Designing a minibinder against Pseudomonas muconolactone delta-isomerase

A surface that mixes charged and greasy side chains poses an awkward problem, because a binder must cover nonpolar groups without stranding the neighboring charges away from water. The site considered here, on muconolactone delta-isomerase from Pseudomonas, was such a surface: a helix bearing valine and leucine among basic residues, followed by a strand bearing glutamate and tryptophan.

The target sequence was: MTFQRRSNSKPRFTVMRSFAIALTATLTFSLANAAFAAQQLPKVPTTKIIAIGSLTPTATPDAVSAVLPEEVRETVKLSLAGKIEQWNVRTDKSGVVFVLNVTDVSEARDMFAKMPLDKAGLMTFEFIPVGPLSPLALLLDQPAH

The starting 94-residue minibinder was: SGFFRRLLDRAETKEEFLRIAERIFSEYLPRFERDDDLAADFVLAVAGFALENFASVRAVERYLQKFLRGVPEGNAEEKPRYFREFVRGLAEGN

The two are predicted to dock like this:
């Protein structure tokens, strides 16, 4: 009879509900503040595009190996044309990451659609336009005198 | 195409490789600037020769990427220096 105080878990459950509500309100407030801060930051031009390549579900090692020498040659051609800032293989899964010197996502998409792996249906790309690190300007807004 | 590779294959030492590679680059640079296939063939022939004879994959990747990043930004006076750094990096990188 003495452990209606395990029902004191009910106060803990009630406290957890109040804590969850407080966390939700805090997150909502934080999201509103982030949206307000984002409106105050200067908009930036796109200066690079990140291209993230992943093998398709139909890609086999043999199919990729058959195409890969031509893919490397075409990548070198793009790099010599100044289109590629950097390119590396992924270590989290089979794929590649490029930093591109193009500023139009449709240009990047068209450029990679002509590549041997993409034409063979062995690779797909996600393109992420990026620009200057505009928050650095906030250092100039600090009235340090 | 094996044209540049056949020229490089005349090298028996790293010093001969450097001399031949730098000569080809100097002689063909105007052609490379107008012909992406020819330029890519040469760059890959250089990298392939180094891989087969004295360079590690890591060294080739490092120096190839450095070269490819530098050349499009370089003026005509800088490009021979960038290429020299590339081939010397390959020869000395192991």
């Amino acid at each position: 009879m003495t452990f209606q105080r395990r029902s004191n878990s009910k106060p803990r459950f009630t406290v957890m509900r109040s804590f969850a509500i407080a966390l939700t309100a805090t997150l909502t407030f934080s999201l509103a503040n982030a949206a307000f801060a984002a409106q105050q930051l200067p908009k930036v031009p796109t200066t690079k595009i990140i291209a993230i390549g992943s093998l398709t579900p139909t890609a086999t090692p043999d199919a990729v190996s058959a195409v890969l020498p031509e893919e490397v040659r075409e990548t070198v051609k793009l790099s010599l044309a100044g289109k590629i800032e950097q390119w590396n293989v992924r270590t989290d899964k089979s794929g590649v990451v490029f930093v591109l010197n193009v500023t139009d996502v449709s240009e990047a998409r068209d450029m990679f659609a002509k590549m041997p792996l993409d034409k063979a249906g062995l690779m797909t790309f996600e393109f992420i336009p990026v620009g200057p690190l505009s928050p650095l300007a906030l250092l100039l807004d600090q009235p340090a005198h | 195409s094996g044209f540049f590779r056949r020229l490089l294959d005349r090298a028996e030492t790293k010093e001969e490789f450097l001399r031949i590679a730098e000569r080809i680059f100097s002689e063909y640079l105007p052609r490379f600037e107008r012909d992406d296939d020819l330029a890519a063939d040469f760059v890959l022939a250089v990298a392939g020769f180094a891989l087969e004879n004295f360079a590690s994959v890591r060294a080739v990747e490092r120096y190839l990427q450095k070269f490819l990043r530098g050349v499009p930004e370089g003026n005509a006076e800088e490009k021979p220096r960038y290429f020299r750094e590339f081939v010397r990096g390959l020869a000395e990188g192991n």

All structures were modeled, so every effect on binding is a prediction and not a measurement. Each trial was made from, and compared with, the best design so far, called the parent. At the start, the binder met the target through its third and fourth helices.

Trial 1, Leu68Gln in binder helix 4, was predicted to impair binding. Leucine had rested against target Val76, Ser79 and Leu80, whereas glutamine kept only Ser79. The binder shifted and found new contacts with target Trp87 and Leu80, but these apparently did not make up for the lost nonpolar packing.

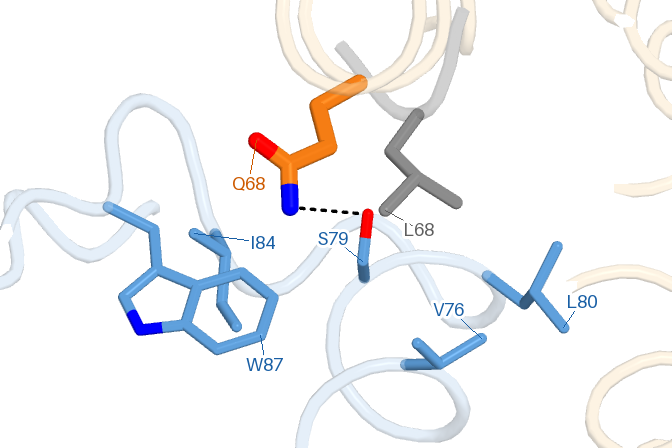
Leu68Gln is shown with target Val76, Ser79 and Leu80, with the old side chain gray, the new one orange and target residues blue. Dashes in these pictures mark polar contacts in a single prediction; the text goes by what most predictions agree on, which may be fewer bonds.

With Glu73Arg in trial 2, predicted affinity increased. The glutamate in binder helix 4 had no steady partner, while arginine formed a salt bridge with target Glu85, so the charge reversal probably suited the acidic strand. This design became the parent.

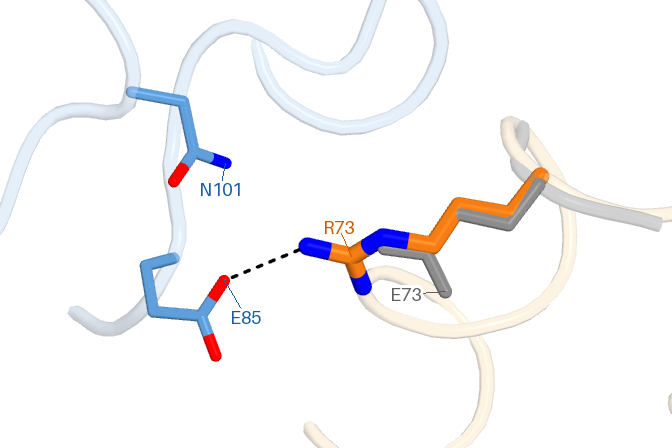
Glu73Arg is shown with target Glu85 and Asn101, with the old binder superimposed on the new pose.

Trial 3, Ala11Val/Phe54Gln/Pro72Ala, was predicted to bind worse. Binder loop positions 11 and 54 made no lasting target contact before or after. In helix 4, Pro72 had sat against target Leu80 and Gly82, whereas alanine only grazed Ser79 and Gly82. That loss was a plausible cause, though this trial did not isolate it.

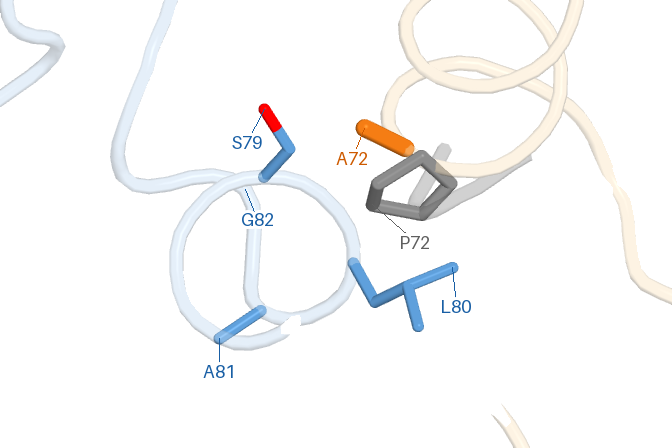
Pro72Ala is shown with target Ser79, Leu80, Ala81 and Gly82.

Asp9Asn, in trial 4, left predicted affinity about the same and was not kept. Neither side chain at this helix 1 position engaged the target steadily.

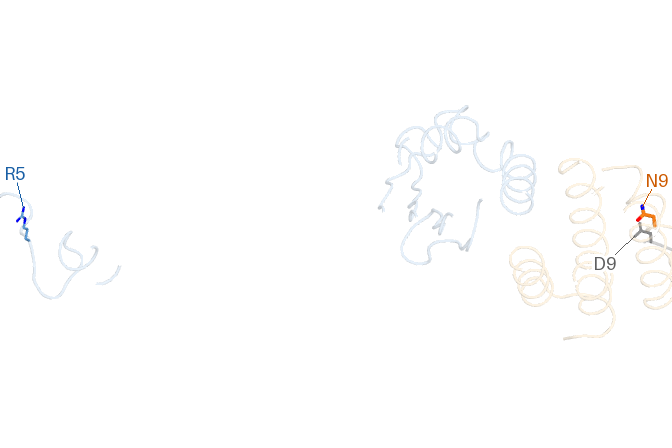
Asp9Asn is shown with target Arg5.

Trial 5 made Pro72Ala alone, and it was inferior by the score. Alanine retained target Gly82 but lost Leu80. The proline ring probably supplied a nonpolar surface that a methyl group could not match, although its effect on backbone shape may also have mattered.

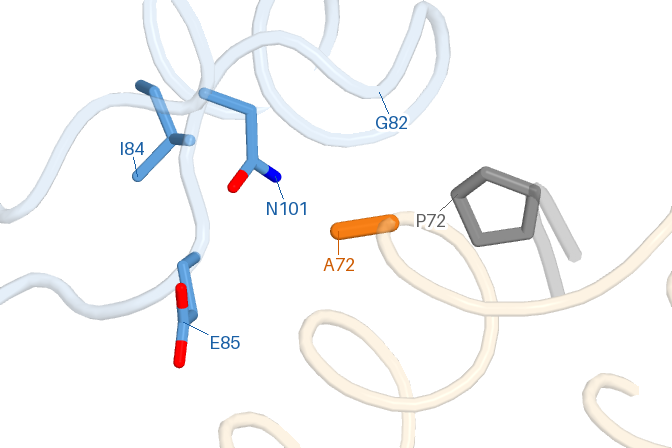
Pro72Ala is shown with target Gly82, Ile84, Glu85 and Asn101, with the old binder superimposed on the new pose.

In trial 6, Ala11Ser/Leu44Phe/Leu51Ile, predicted affinity decreased sharply. Binder positions 11 and 51 had no steady target contact. In helix 3, phenylalanine kept Leu44's contact with target Arg73 and added Val76. However, binder Gln65 lost its hydrogen bond to the target Trp87 backbone, and binder Leu68 came off target Ser79 and Leu80. The larger ring may have pried helix 4 away, but the other mutations could have contributed.

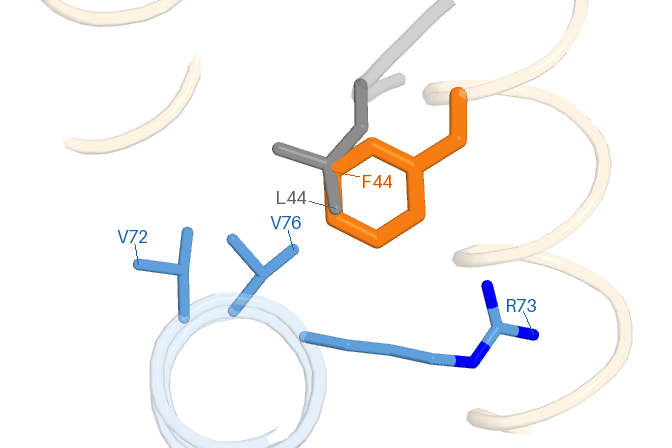
Leu44Phe is shown with target Val72, Arg73 and Val76.

Trial 7, Lys14Val/Ala40Glu/Ala55Lys, was predicted to bind far worse. The complex could not be modeled reliably, so there were no new contacts to read. Of the replaced residues, only Ala40 in helix 3 had been in steady contact, with target Lys77. Glutamate might have paired with that lysine but perhaps lacked room, and the blame could not be assigned to it alone.

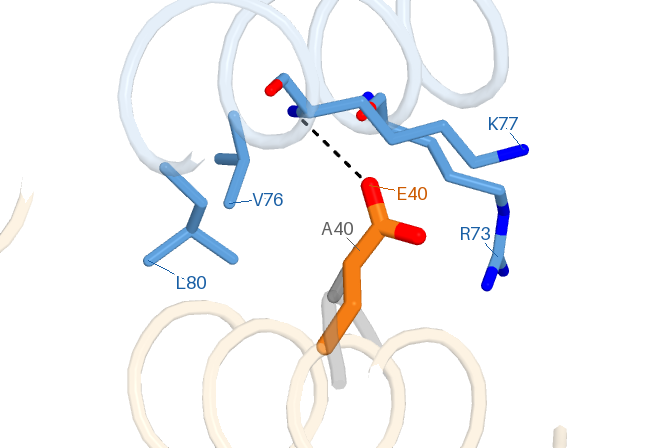
Ala40Glu is shown with target Arg73, Val76, Lys77 and Leu80.

Ala40Val/Leu51Phe/Glu61Phe, in trial 8, was far inferior by the score. Valine reached target Arg73 and Val76 as well as Lys77, binder Phe51 met target Arg6, and Phe61 found no stable partner. Meanwhile binder Leu44 lost target Arg73, and binder Leu68 lost target Ser79. The added bulk seemed to buy new contacts at the expense of the existing fit.

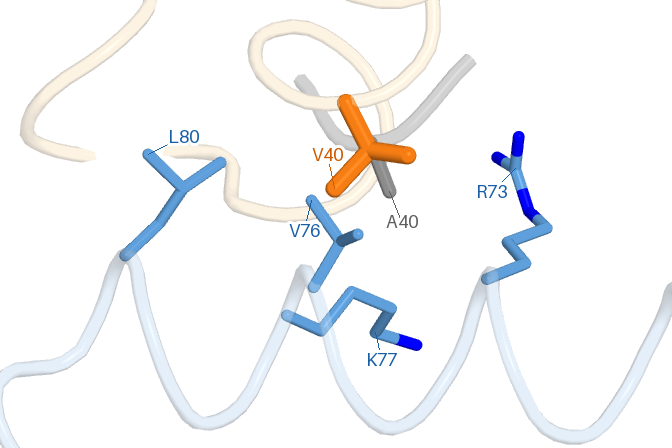
Ala40Val is shown with target Arg73, Val76, Lys77 and Leu80.

Trial 9, Asp36Leu, was predicted to improve binding. The aspartate in helix 3 had only brushed target Lys77, whereas leucine settled against Leu80 and Ala81. An uncharged side chain able to cover this nonpolar end of the target helix was probably worth more than a marginal charge contact. The mutation joined Glu73Arg in the parent.

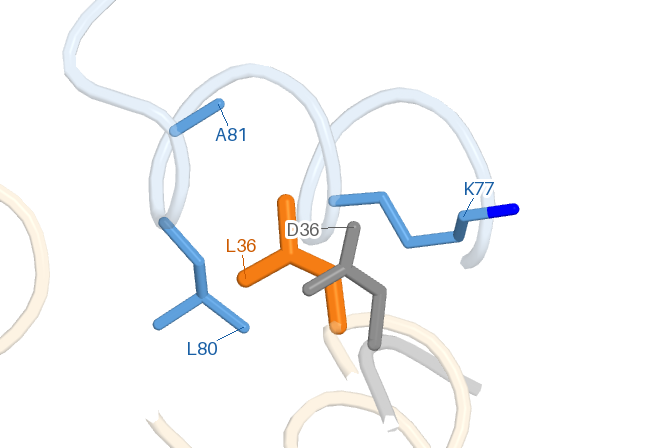
Asp36Leu is shown with target Lys77, Leu80 and Ala81.

With Ala39Ser in trial 10, predicted affinity decreased greatly. Alanine in helix 3 had made only glancing contact with target Leu80, and the variant had no reliable placement on the target. So light a contact did not explain the size of the loss, though serine's polarity and weaker preference for helices might have played a part.

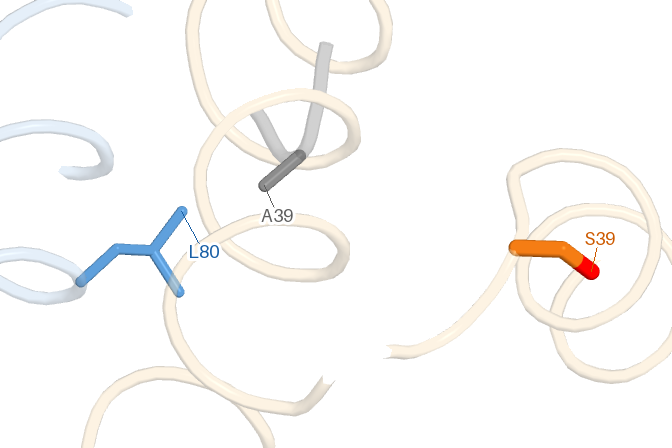
Ala39Ser is shown with target Leu80, with the variant superimposed on the parent's pose.

Trial 11, Phe67Arg in helix 4, was predicted to impair binding severely. Phenylalanine had just grazed target Leu80, and the variant gave no trustworthy model of the complex. Replacing an aromatic ring with a charge may have disturbed the binder's own packing, but the interface contacts did not settle this.

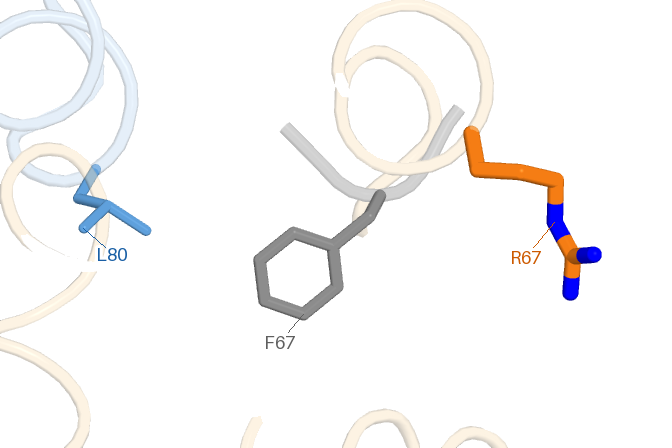
Phe67Arg is shown with target Leu80, with the variant superimposed on the parent's pose.

Asp37Gly/Glu61Ser/Gly70Arg, in trial 12, was predicted to bind better. Binder Asp37 had formed salt bridges with target Arg73 and Lys77 but also lay near the like charge of Glu74. Glycine kept only the backbone hydrogen bond to target Arg73. Binder position 61 gave up a faint contact with target Asn88, and position 70 remained without a steady partner. The pose shifted, bringing binder Ala40, Leu44 and Arg69 against target Val76, Val72 and Glu85, respectively. This reseating and relief from repulsion may have outweighed the lost salt bridges, though no single mutation could be credited. All three were carried forward.

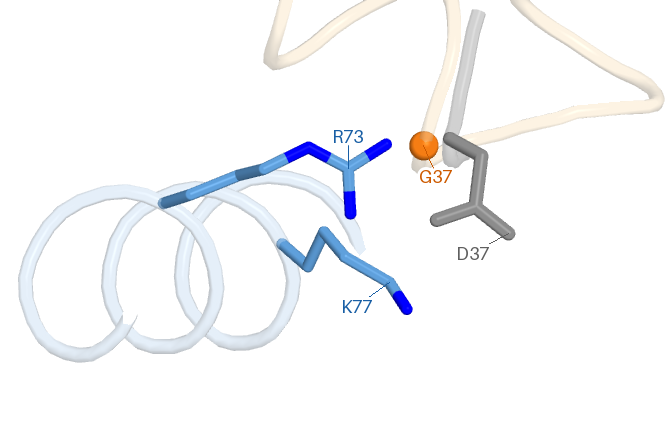
Asp37Gly is shown with target Arg73 and Lys77.

Trial 13, Pro72Arg, was inferior by the score. Arginine kept target Gly82 and gained a salt bridge with Glu85, but lost Leu80. Binder Leu68 and Arg69 also lost target Val76 and Glu85, respectively. As with alanine, removing proline cost nonpolar packing, and the new charge pair apparently did not repay it.

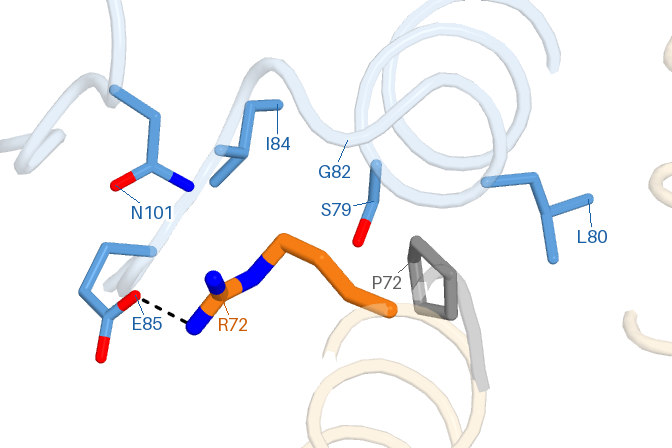
Pro72Arg is shown with target Leu80, Gly82 and Glu85.

In trial 14, Gln65Val left predicted binding essentially unchanged. Valine still lay against target Trp87 but could not hydrogen-bond to its backbone as glutamine had. Binder Leu68 gained contact with that tryptophan, perhaps compensating. The parent kept glutamine.

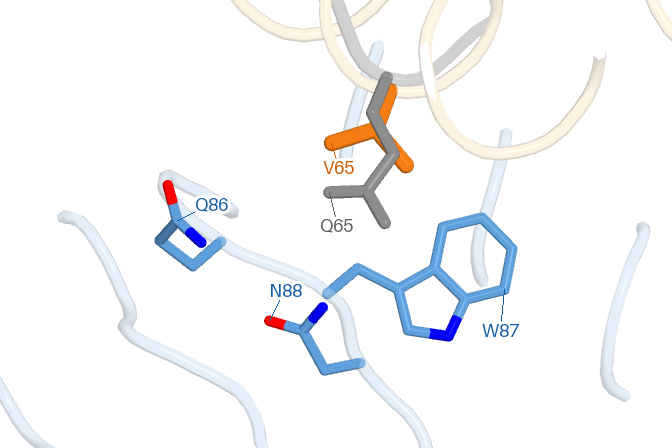
Gln65Val is shown with target Gln86, Trp87 and Asn88.

Trial 15, Gln65His/Leu68Phe/Pro72Lys, was predicted to bind worse. Histidine preserved the hydrogen bond to target Trp87 while its packing moved to Gln86, and phenylalanine retained leucine's partners. Lysine kept target Gly82 but exchanged Leu80 for Asn101. Binder Ala40, Val43 and Phe67 gained contacts along the target helix. The result resembled the other proline replacements, although the changes at 65 and 68 could have shared the cost.

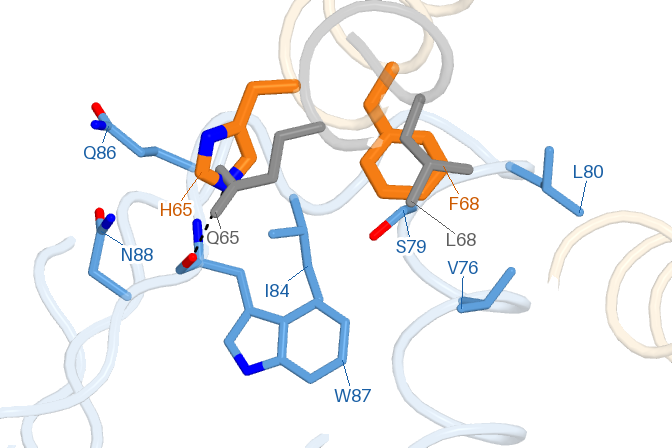
Leu68Phe and Gln65His are shown with target Val76, Ser79, Leu80, Gln86 and Trp87.

Leu36His, in trial 16, was about equal to the parent by the score, and leucine stayed. Histidine covered the same target residues, Leu80 and Ala81, suggesting that reaching them mattered more than having a strictly aliphatic side chain.

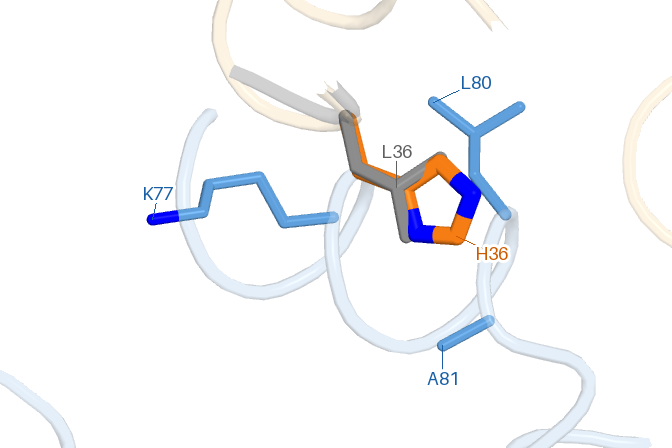
Leu36His is shown with target Lys77, Leu80 and Ala81.

With Leu36Ile/Leu68Asn/Val71Ile in trial 17, predicted affinity decreased steeply. Binder Ile36 kept target Leu80 and Ala81 and added Lys77, Ile71 firmed up a faint contact with target Leu80, and Val43 reached target Val76. Binder Asn68 hydrogen-bonded to target Ser79 but abandoned Val76 and Leu80, while binder Leu44 and Pro72 lost target Val72 and Leu80, respectively. Given the earlier Leu68Gln result, the polar residue at 68 was the likeliest cause, though it was not isolated.

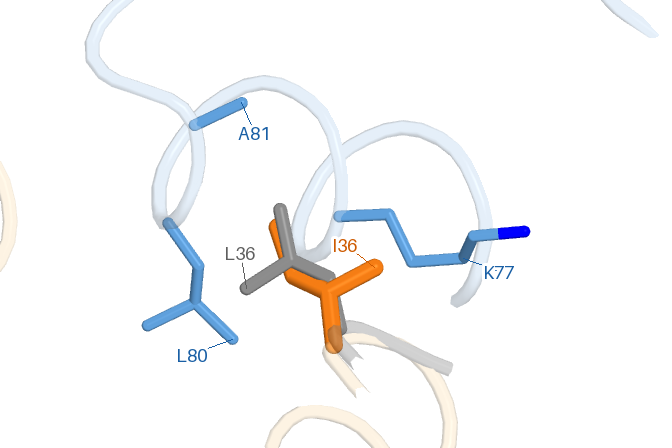
Leu36Ile is shown with target Lys77, Leu80 and Ala81.

The best design came from trial 12 and carried Asp36Leu/Asp37Gly/Glu61Ser/Gly70Arg/Glu73Arg. It was predicted to bind far better than the starting design, with a confidently modeled interface.

Its sequence was: SGFFRRLLDRAETKEEFLRIAERIFSEYLPRFERDLGLAADFVLAVAGFALENFASVRAVSRYLQKFLRRVPRGNAEEKPRYFREFVRGLAEGN

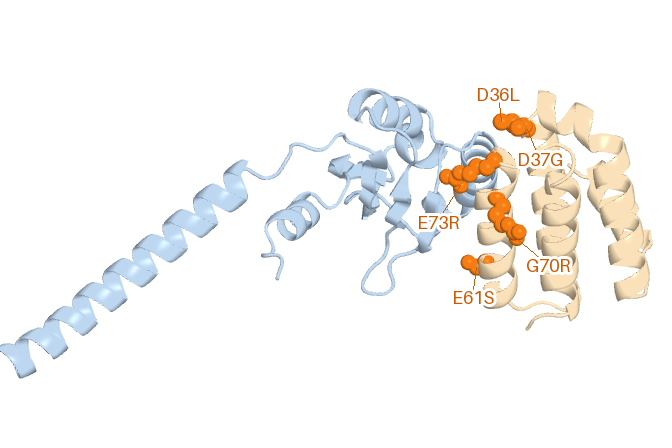
The final complex is shown with the target pale blue, the binder pale orange and the side chains that differ from the start as orange spheres.

Overall, the predictions favored close nonpolar coverage of the target helix. Binder Leu36, Leu68 and Pro72 converged on target Leu80, while binder Ala40 and Leu44 covered target Val76. Position 36 accepted leucine or histidine, position 68 did best with leucine, and no replacement matched proline at 72. Around this patch, the favored design paired binder Arg73 with target Glu85 and binder Asp41 with target Arg73, and either glutamine or valine served at 65 against target Trp87. Binder Gly37, Ser61 and Arg70 were supported only as a set. The predictions disfavored polar amides at 68, serine at 39 and arginine at 67, and, less certainly because other mutations accompanied them, larger side chains at 40 and 44.